# Minibinder substitutions against a DUF4399 domain-containing protein

The target was a DUF4399 domain-containing protein from Gammaproteobacteria, possibly a single domain of it. The site consisted mostly of loops, including an extended stretch near the N-terminus.

Target sequence: MQKILLSLALFSLQIFSLELSPGLSNASVYFISPLNNQVVENKFIVKFGLKDFGVAPAGIPLDGTGHHHLIIDSKLPGFDLPIPADKNHVHFGKGQTETQVVLTPGVHTLQLLLGDYRHIPHDPPIFSKRISVNVQSN

Starting 69-residue minibinder: GAQREEVDESVKEIFKEAVEEFKQEDNFRGFEAFRSKGKYYLVIFDRDGDYDMYFIDDNGELRKYENDQ

A model of the two together, with the target as the first chain:
Amino acid sequence: MQKILLSLALFSLQIFSLELSPGLSNASVYFISPLNNQVVENKFIVKFGLKDFGVAPAGIPLDGTGHHHLIIDSKLPGFDLPIPADKNHVHFGKGQTETQVVLTPGVHTLQLLLGDYRHIPHDPPIFSKRISVNVQSN
Amino acid sequence: GAQREEVDESVKEIFKEAVEEFKQEDNFRGFEAFRSKGKYYLVIFDRDGDYDMYFIDDNGELRKYENDQ
Repeated sequence: MQKILLSLALFSLQIFSLELSPGLSNASVYFISPLNNQVVENKFIVKFGLKDFGVAPAGIPLDGTGHHHLIIDSKLPGFDLPIPADKNHVHFGKGQTETQVVLTPGVHTLQLLLGDYRHIPHDPPIFSKRISVNVQSN
Repeated sequence: GAQREEVDESVKEIFKEAVEEFKQEDNFRGFEAFRSKGKYYLVIFDRDGDYDMYFIDDNGELRKYENDQ
């Protein structure tokens, strides 16, 4: 009987129009480091903060939580699909709050965007100010 | 209408088959299926906190969404 119920649940897969996870207007995501316009080595640590919202791994549907995505040298993505995962969009789906970044010399931009358990932004979306860093020539 | 429902059922079968295949992998954690702006998406979550996303292309075939090549 338990196997029959599980099979029926799996065969009853439903496809709904996307509903965004609820955000909070007082929630904020921010850089602990680096600071805006900071001069950094070409290999440096980025540390993320989150206020008035919880950090949780991807794949766990729990309101009031999300995980950080680091956007490098790109605009914010659309808020209606999973945030891209590529060299310009690094996700931290285990709930990591810091990472080492390696960038070429010159000016780069960094921005944080919170994703829900599906890697989809919340409504309202929770993202940081965009900052610039000056990566040293070696 | 009926045409919309028929498309949804065809996509549901494709997604069900894919999920059954992914469930055999040790790192499978779960999935979500949704429609956005007339396109159908399947997101497969793993235990490492990562995901793969798939979509139904214009030919009705399941394709893996590739962000970076």

All structures and outcomes here were computed, and none was tested experimentally.

At the start, the binder's helix lay against target Phe11, Leu13 and Ile15. Its first strand paired with the backbone of target Phe16 and Leu18, while its other strands faced the target loops around Pro82 and Arg118. Each substitution below was made in the binder, on the running best.

## F31H and A33S

Binder Phe31 rested against target Leu13, and Ala33 grazed target residues 13 to 16. In silico, the pair lowered affinity and was dropped. No reliable binding mode emerged. Both substitutions put polar groups beside a largely hydrophobic stretch, a plausible cost, though neither was tested alone.

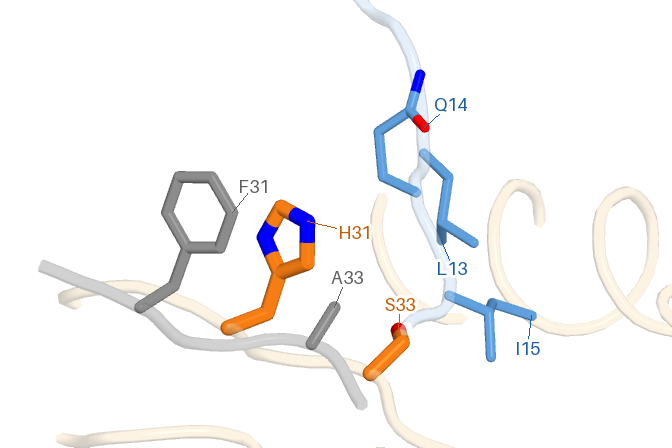
F31H and A33S near target Leu13, Gln14 and Ile15, with old side chains gray, new ones orange and target residues blue. Only one of the repeated predictions is pictured each time, with dashes for its possible hydrogen bonds; the text follows the consensus of the predictions, so the two can differ.

## V43N and D48Y

Binder Val43 only brushed target Pro82, as Asp48 did target Lys94. After both substitutions, the binder was predicted to hold on about as tightly as the running best, which stayed. Asn43 lightly touched target Pro82 and Arg118, and Tyr48 remained marginal, so little seemed to have been gained or lost.

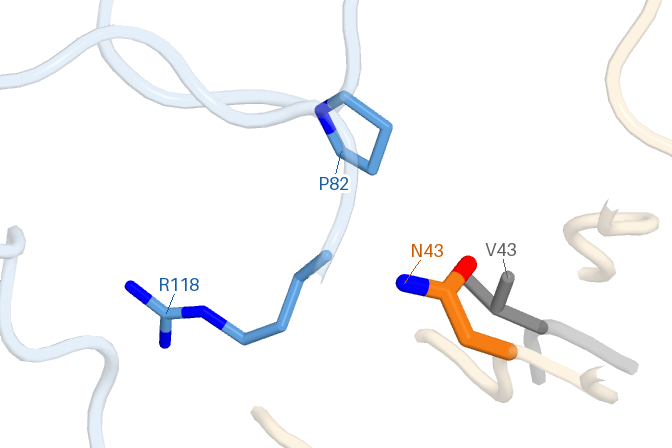
V43N beside target Pro82 and Arg118.

## E20S and A33E

Binder Glu20 had no lasting target contact, while Ala33 sat close to target Leu13 through Phe16. This variant was expected to bind less tightly and was discarded. It could not be placed with confidence. A33E was the likelier cause, since it brought bulk and charge near hydrophobic residues, but E20S could also have weakened the binder's helix.

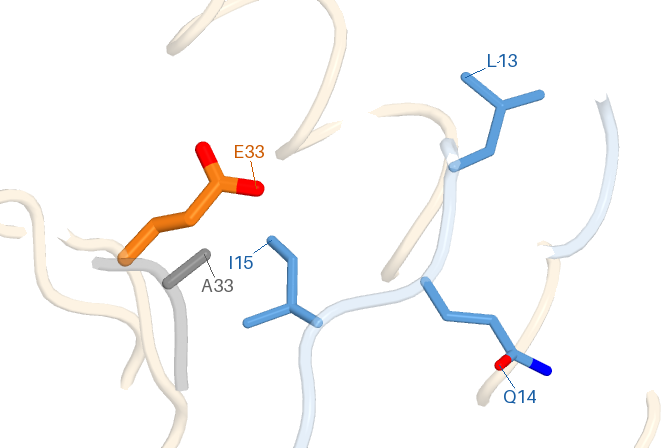
A33E beside target Leu13, Gln14 and Ile15.

## K16W and K37R

Binder Lys16 lay against target Phe11 and Leu13 and hydrogen-bonded to the Phe11 backbone. Binder Lys37 formed a salt bridge with target Asp80. The pair was predicted to reduce affinity and was not kept. The modelled complex was unreliable. Arginine preserves the charge, so suspicion fell more on tryptophan, which lacks lysine's flexible reach.

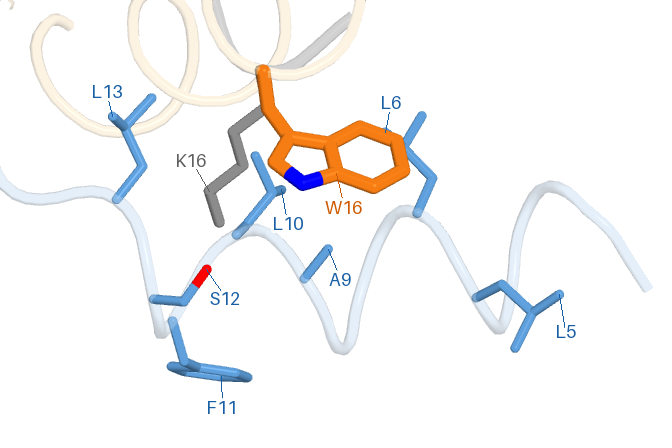
K16W with nearby target residues, including Leu10, Phe11 and Leu13.

## F34V

Binder Phe34 nestled against target Leu18 and Ile120. In silico, F34V lowered affinity, so the starting design remained the running best. The variant had no dependable docked arrangement. Valine is hydrophobic but much smaller, and probably left this patch underfilled.

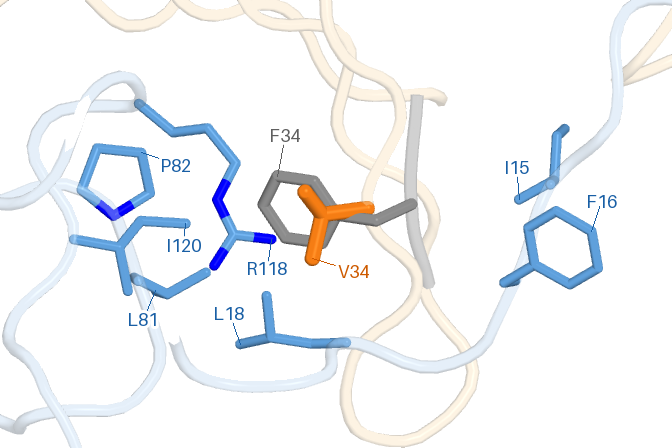
F34V overlaid on the earlier design's pose, with target residues including Leu18, Pro82 and Ile120.

## Y51L

Binder Tyr51 contacted target Pro82 and His119 and hydrogen-bonded to the backbone of target Ile83. After Y51L, the modelled binder held on more tightly and became the running best.

Leu51 settled against target Arg118 and His119. Elsewhere, binder Arg29 gained a hydrogen bond to the target Gly59 backbone, and binder Tyr65 met target Pro82. The compact nonpolar side chain may have let the sheet seat better, outweighing the lost hydrogen bond.

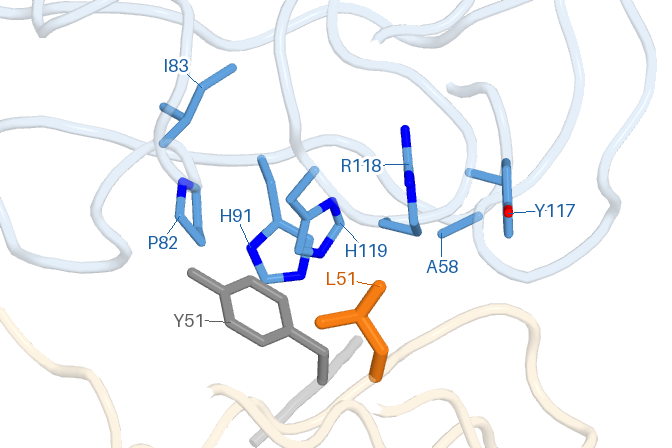
Y51L among target residues including Pro82, Ile83, Arg118 and His119.

## F34I and R35T

Binder Phe34 covered target Leu18 and Ile120, and Arg35 paired through its backbone with target Phe16 and Leu18. This variant was expected to bind about as tightly as the running best and was not adopted.

Ile34 kept only Leu18, while Thr35 preserved the pairing and touched target Ile15. Binder Phe45 gained contact with target Arg118, but some contacts with target Asp80 and Pro82 disappeared. Isoleucine may have filled enough space where valine had not, although the accompanying substitutions differed.

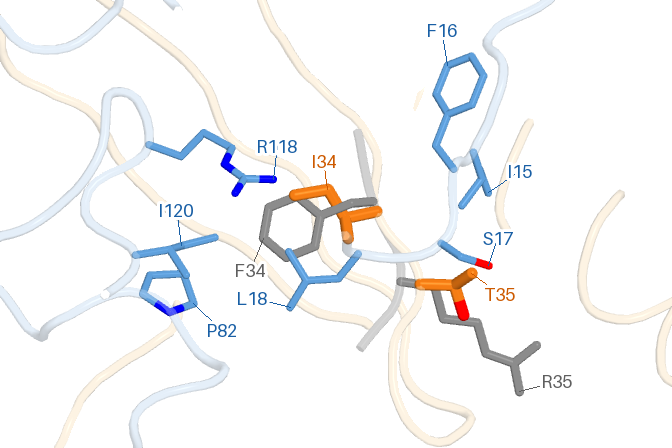
F34I and R35T with target residues including Ile15, Phe16, Leu18 and Ile120.

## S36A, V43I and D68S

Binder Ser36 touched target Leu18 and hydrogen-bonded to the target Asp80 backbone. Val43 made no consistent contact, and Asp68 skimmed target Asp86. Together, the substitutions were predicted to enhance affinity, and all were carried forward.

Ala36 kept the Leu18 contact without the hydrogen bond, Ile43 reached target Arg118, and Ser68 stayed peripheral. Binder Arg35 also gained a hydrogen bond to target Ser17. Added packing and the removal of an acid near Asp86 could both have helped, but their shares were unresolved.

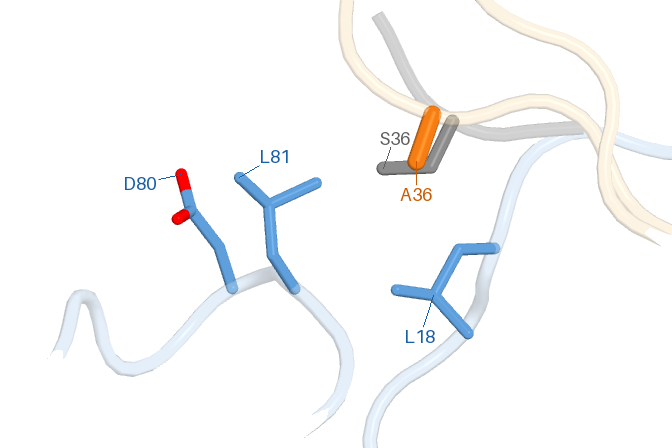
S36A beside target Leu18, Asp80 and Leu81.

## R29K and Y41F

Binder Arg29 leaned on target Gly59, and Tyr41 on target Leu81 and Pro82. In silico, the pair raised affinity, giving a new running best.

Phe41 kept the same partners, Lys29 only grazed Gly59, and binder Asn67 lost contact with target Ala85. These contacts did not explain the gain. Removing a hydroxyl from a nonpolar patch was one possible benefit.

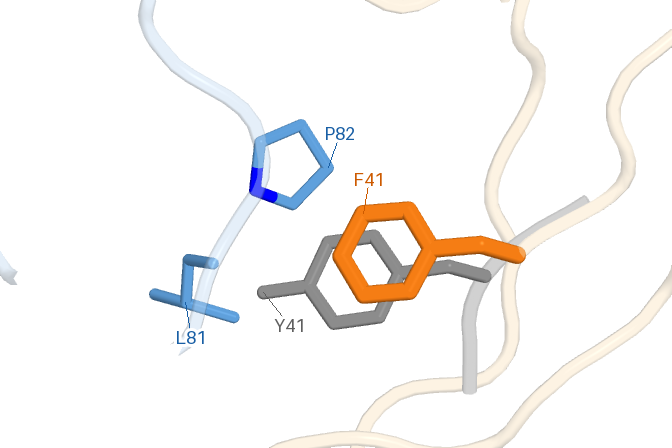
Y41F against target Leu81 and Pro82.

## K16R, R35A and E66L

Binder Lys16 touched target Phe11 and Leu13. Arg35 added a hydrogen bond with target Ser17 to its strand pairing, and Glu66 brushed target Ala85 and Asp86. After these substitutions, the binder was predicted to hold on about as tightly as the running best, which was retained.

Arg16 kept only Phe11, and Leu66 remained marginal. Ala35 lost the Ser17 bond but still paired, as expected for a backbone interaction. New contacts from binder Ala2 and Gln3 to target Phe16 and Ser17 may have offset the losses.

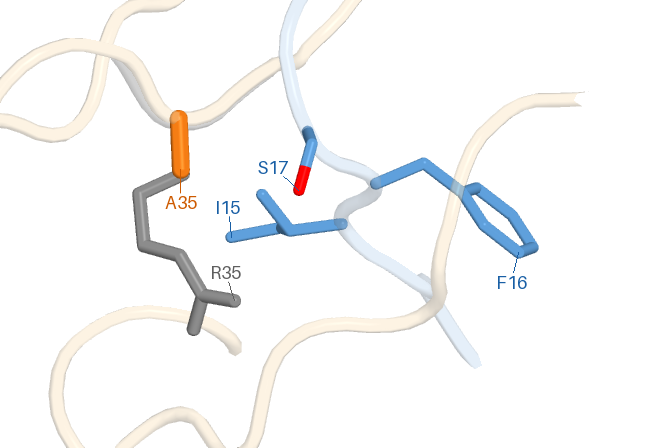
R35A alongside target Ile15, Phe16 and Ser17.

## K12N and F34Q

Binder Lys12 lay on target Ile15, and Phe34 on target Leu18 and Ile120. This variant was expected to bind far less tightly and was set aside. No trustworthy complex was obtained. A polar amide probably suited the hydrophobic patch poorly, consistent with the sensitivity seen in F34V. Asn12, shorter and less favorable in a helix, may have added to the loss.

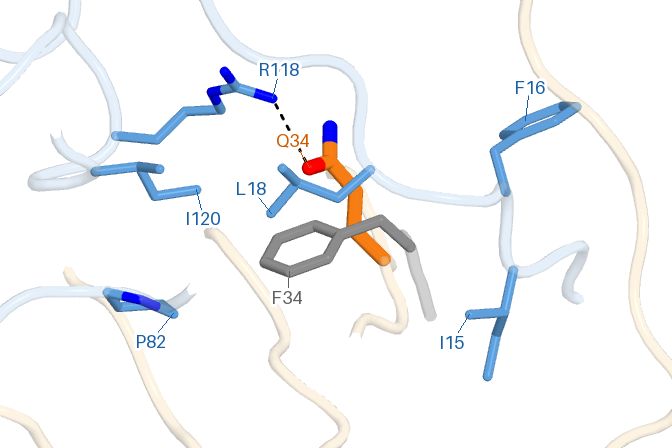
F34Q among target residues including Leu18, Pro82 and Ile120.

## R35Q, I43V and L51S

Binder Arg35 bonded to target Phe16, Ser17 and Leu18. Ile43 contacted target Arg118, and Leu51 both Arg118 and His119. The combination was predicted to reduce affinity and was not carried forward.

Gln35 kept the strand pairing and touched target Ile15, but lost Ser17. Val43 scarcely reached Arg118, and Ser51 traded its packing for a hydrogen bond to His119. Thinner nonpolar coverage of this target loop was the likely cost.

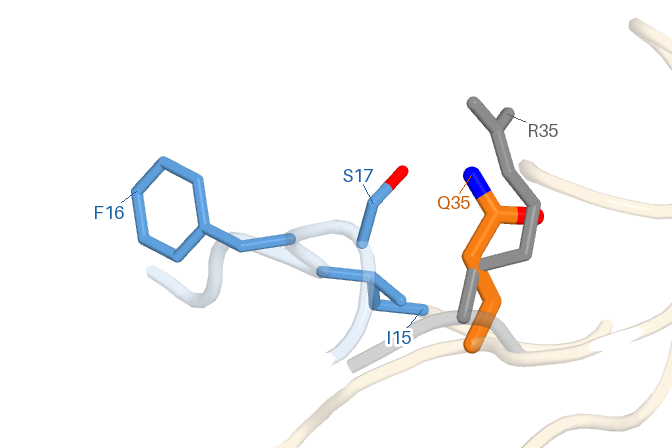
R35Q alongside target Ile15, Phe16 and Ser17.

## F15Y, E20Y and E66L

Binder Phe15 sat against target Leu13 and Ile15. Glu20 just reached target Phe11, and Glu66 target Ala85 and Asp86. In silico, this set lowered affinity, and the running best stood.

Tyr15 kept both partners, while Tyr20 and Leu66 made no persistent contact. A hydroxyl among hydrophobic residues may have been unfavorable, but the contacts gave no clear explanation.

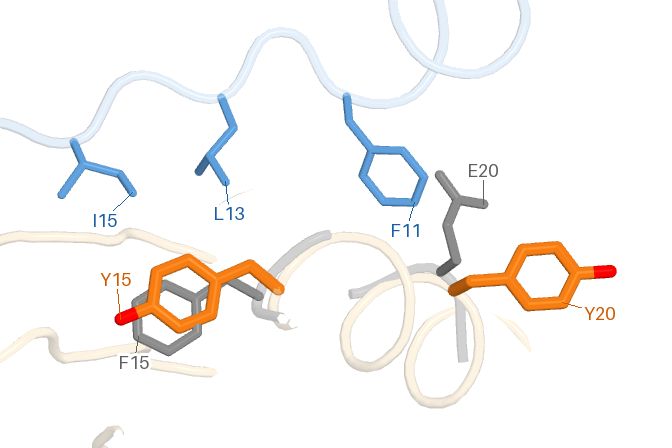
F15Y and E20Y near target Phe11, Leu13 and Ile15.

## E66R

Binder Glu66 sat at the fringe of target Ala85 and Asp86. After E66R, the modelled binder held on about as tightly as the running best and did not replace it. Arg66 found no stable partner, and binder Arg35 lost its bond to target Ser17. Position 66 was apparently too peripheral for its charge to matter.

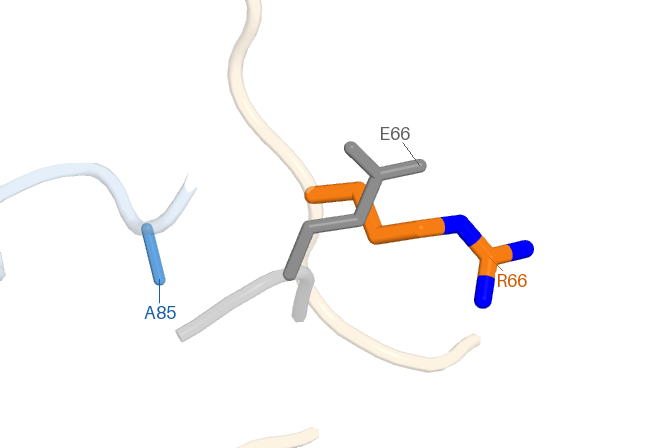
E66R near target Ala85.

## E9H and R35E

Binder Glu9 had no regular target contact, while Arg35 paired with the target backbone and bonded to target Ser17. This variant was expected to bind about as tightly as the running best and was not kept. His9 stayed clear of the target, and Glu35 preserved the hydrogen bonds, suggesting that position 35 did not need a positive charge.

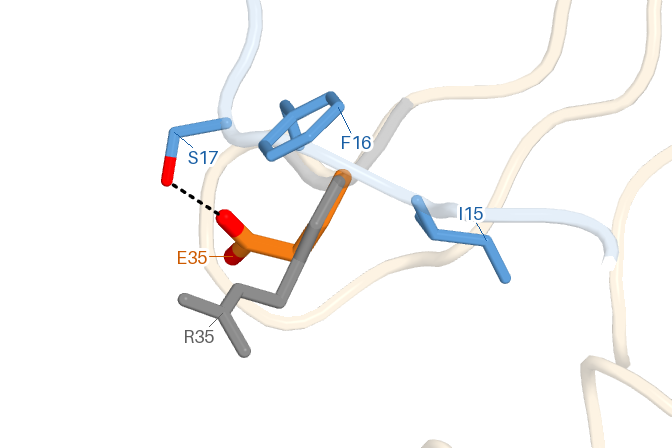
R35E alongside target Ile15, Phe16 and Ser17.

## R35T and G49H

Binder Arg35 bonded to target Phe16, Ser17 and Leu18, and Gly49 made only glancing contact with target Ala58. The pair was predicted to enhance affinity and became the running best.

Thr35 kept the pairing without the Ser17 bond. His49 reached target Pro57 and Ile60, and binder Asn67 gained contact with target Asp86. The histidine ring plausibly covered surface that glycine could not, although threonine's preference for strands may also have contributed.

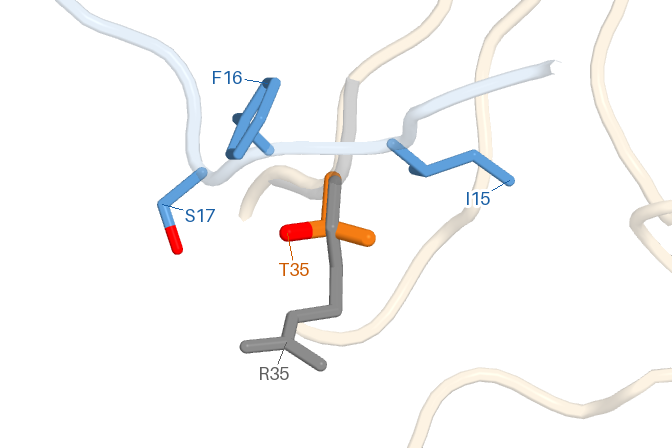
R35T alongside target Ile15, Phe16 and Ser17.

## E20K and N67S

Binder Glu20 skimmed target Phe11, and Asn67 touched and hydrogen-bonded to target Asp86. In silico, the pair left affinity about unchanged and was not adopted. Lys20 lay against Phe11, while Ser67 kept the Asp86 contact without the hydrogen bond. These changes may have cancelled out or simply mattered little.

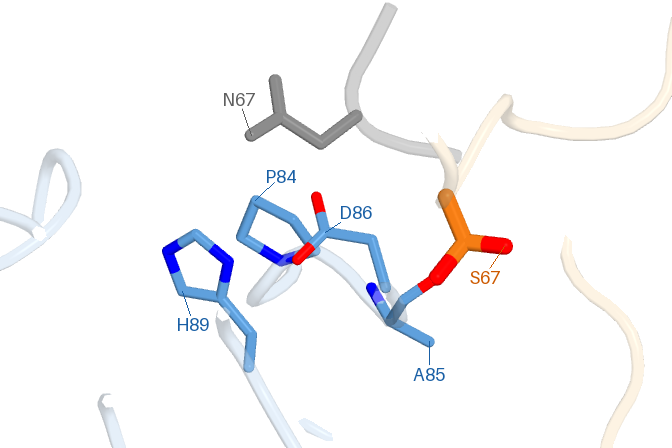
N67S near target Pro84, Ala85, Asp86 and His89.

## The resulting design

The best design overall carried R29K, R35T, S36A, Y41F, V43I, G49H, Y51L and D68S. It had a confidently modelled interface and was predicted to bind far better than the start.

Final sequence: GAQREEVDESVKEIFKEAVEEFKQEDNFKGFEAFTAKGKYFLIIFDRDHDLDMYFIDDNGELRKYENSQ

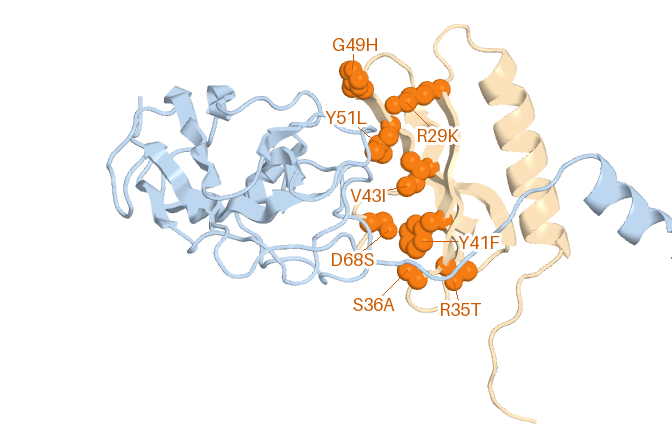
The final complex, with the target pale blue, the binder pale orange and side chains that differ from the start as orange spheres.

## What the target wanted from a binder

The predictions favored broad nonpolar coverage around a backbone strand pairing. Binder position 34 needed a sizeable hydrophobic side chain against target Leu18 and Ile120. The best design used binder Phe15 and Phe31 at target Leu13, Phe41 at target Leu81 and Pro82, Ile43 and Leu51 around target Arg118, and His49 at target Pro57 and Ile60. Of the adopted substitutions, only Y51L was tested alone.

Binder position 35 kept its pairing with every side chain tried, and position 66 appeared to matter little. Polar links remained from binder Lys16 to the target Phe11 backbone, Glu32 to target Tyr117, and Lys37 to target Asp80.

The predictions argued against a small side chain at binder position 34. With less certainty, because the substitutions came in groups, they also disfavored polar replacements at 31, 33 and 34, tryptophan at 16, tyrosine at 15, and shrinking 43 and 51 together.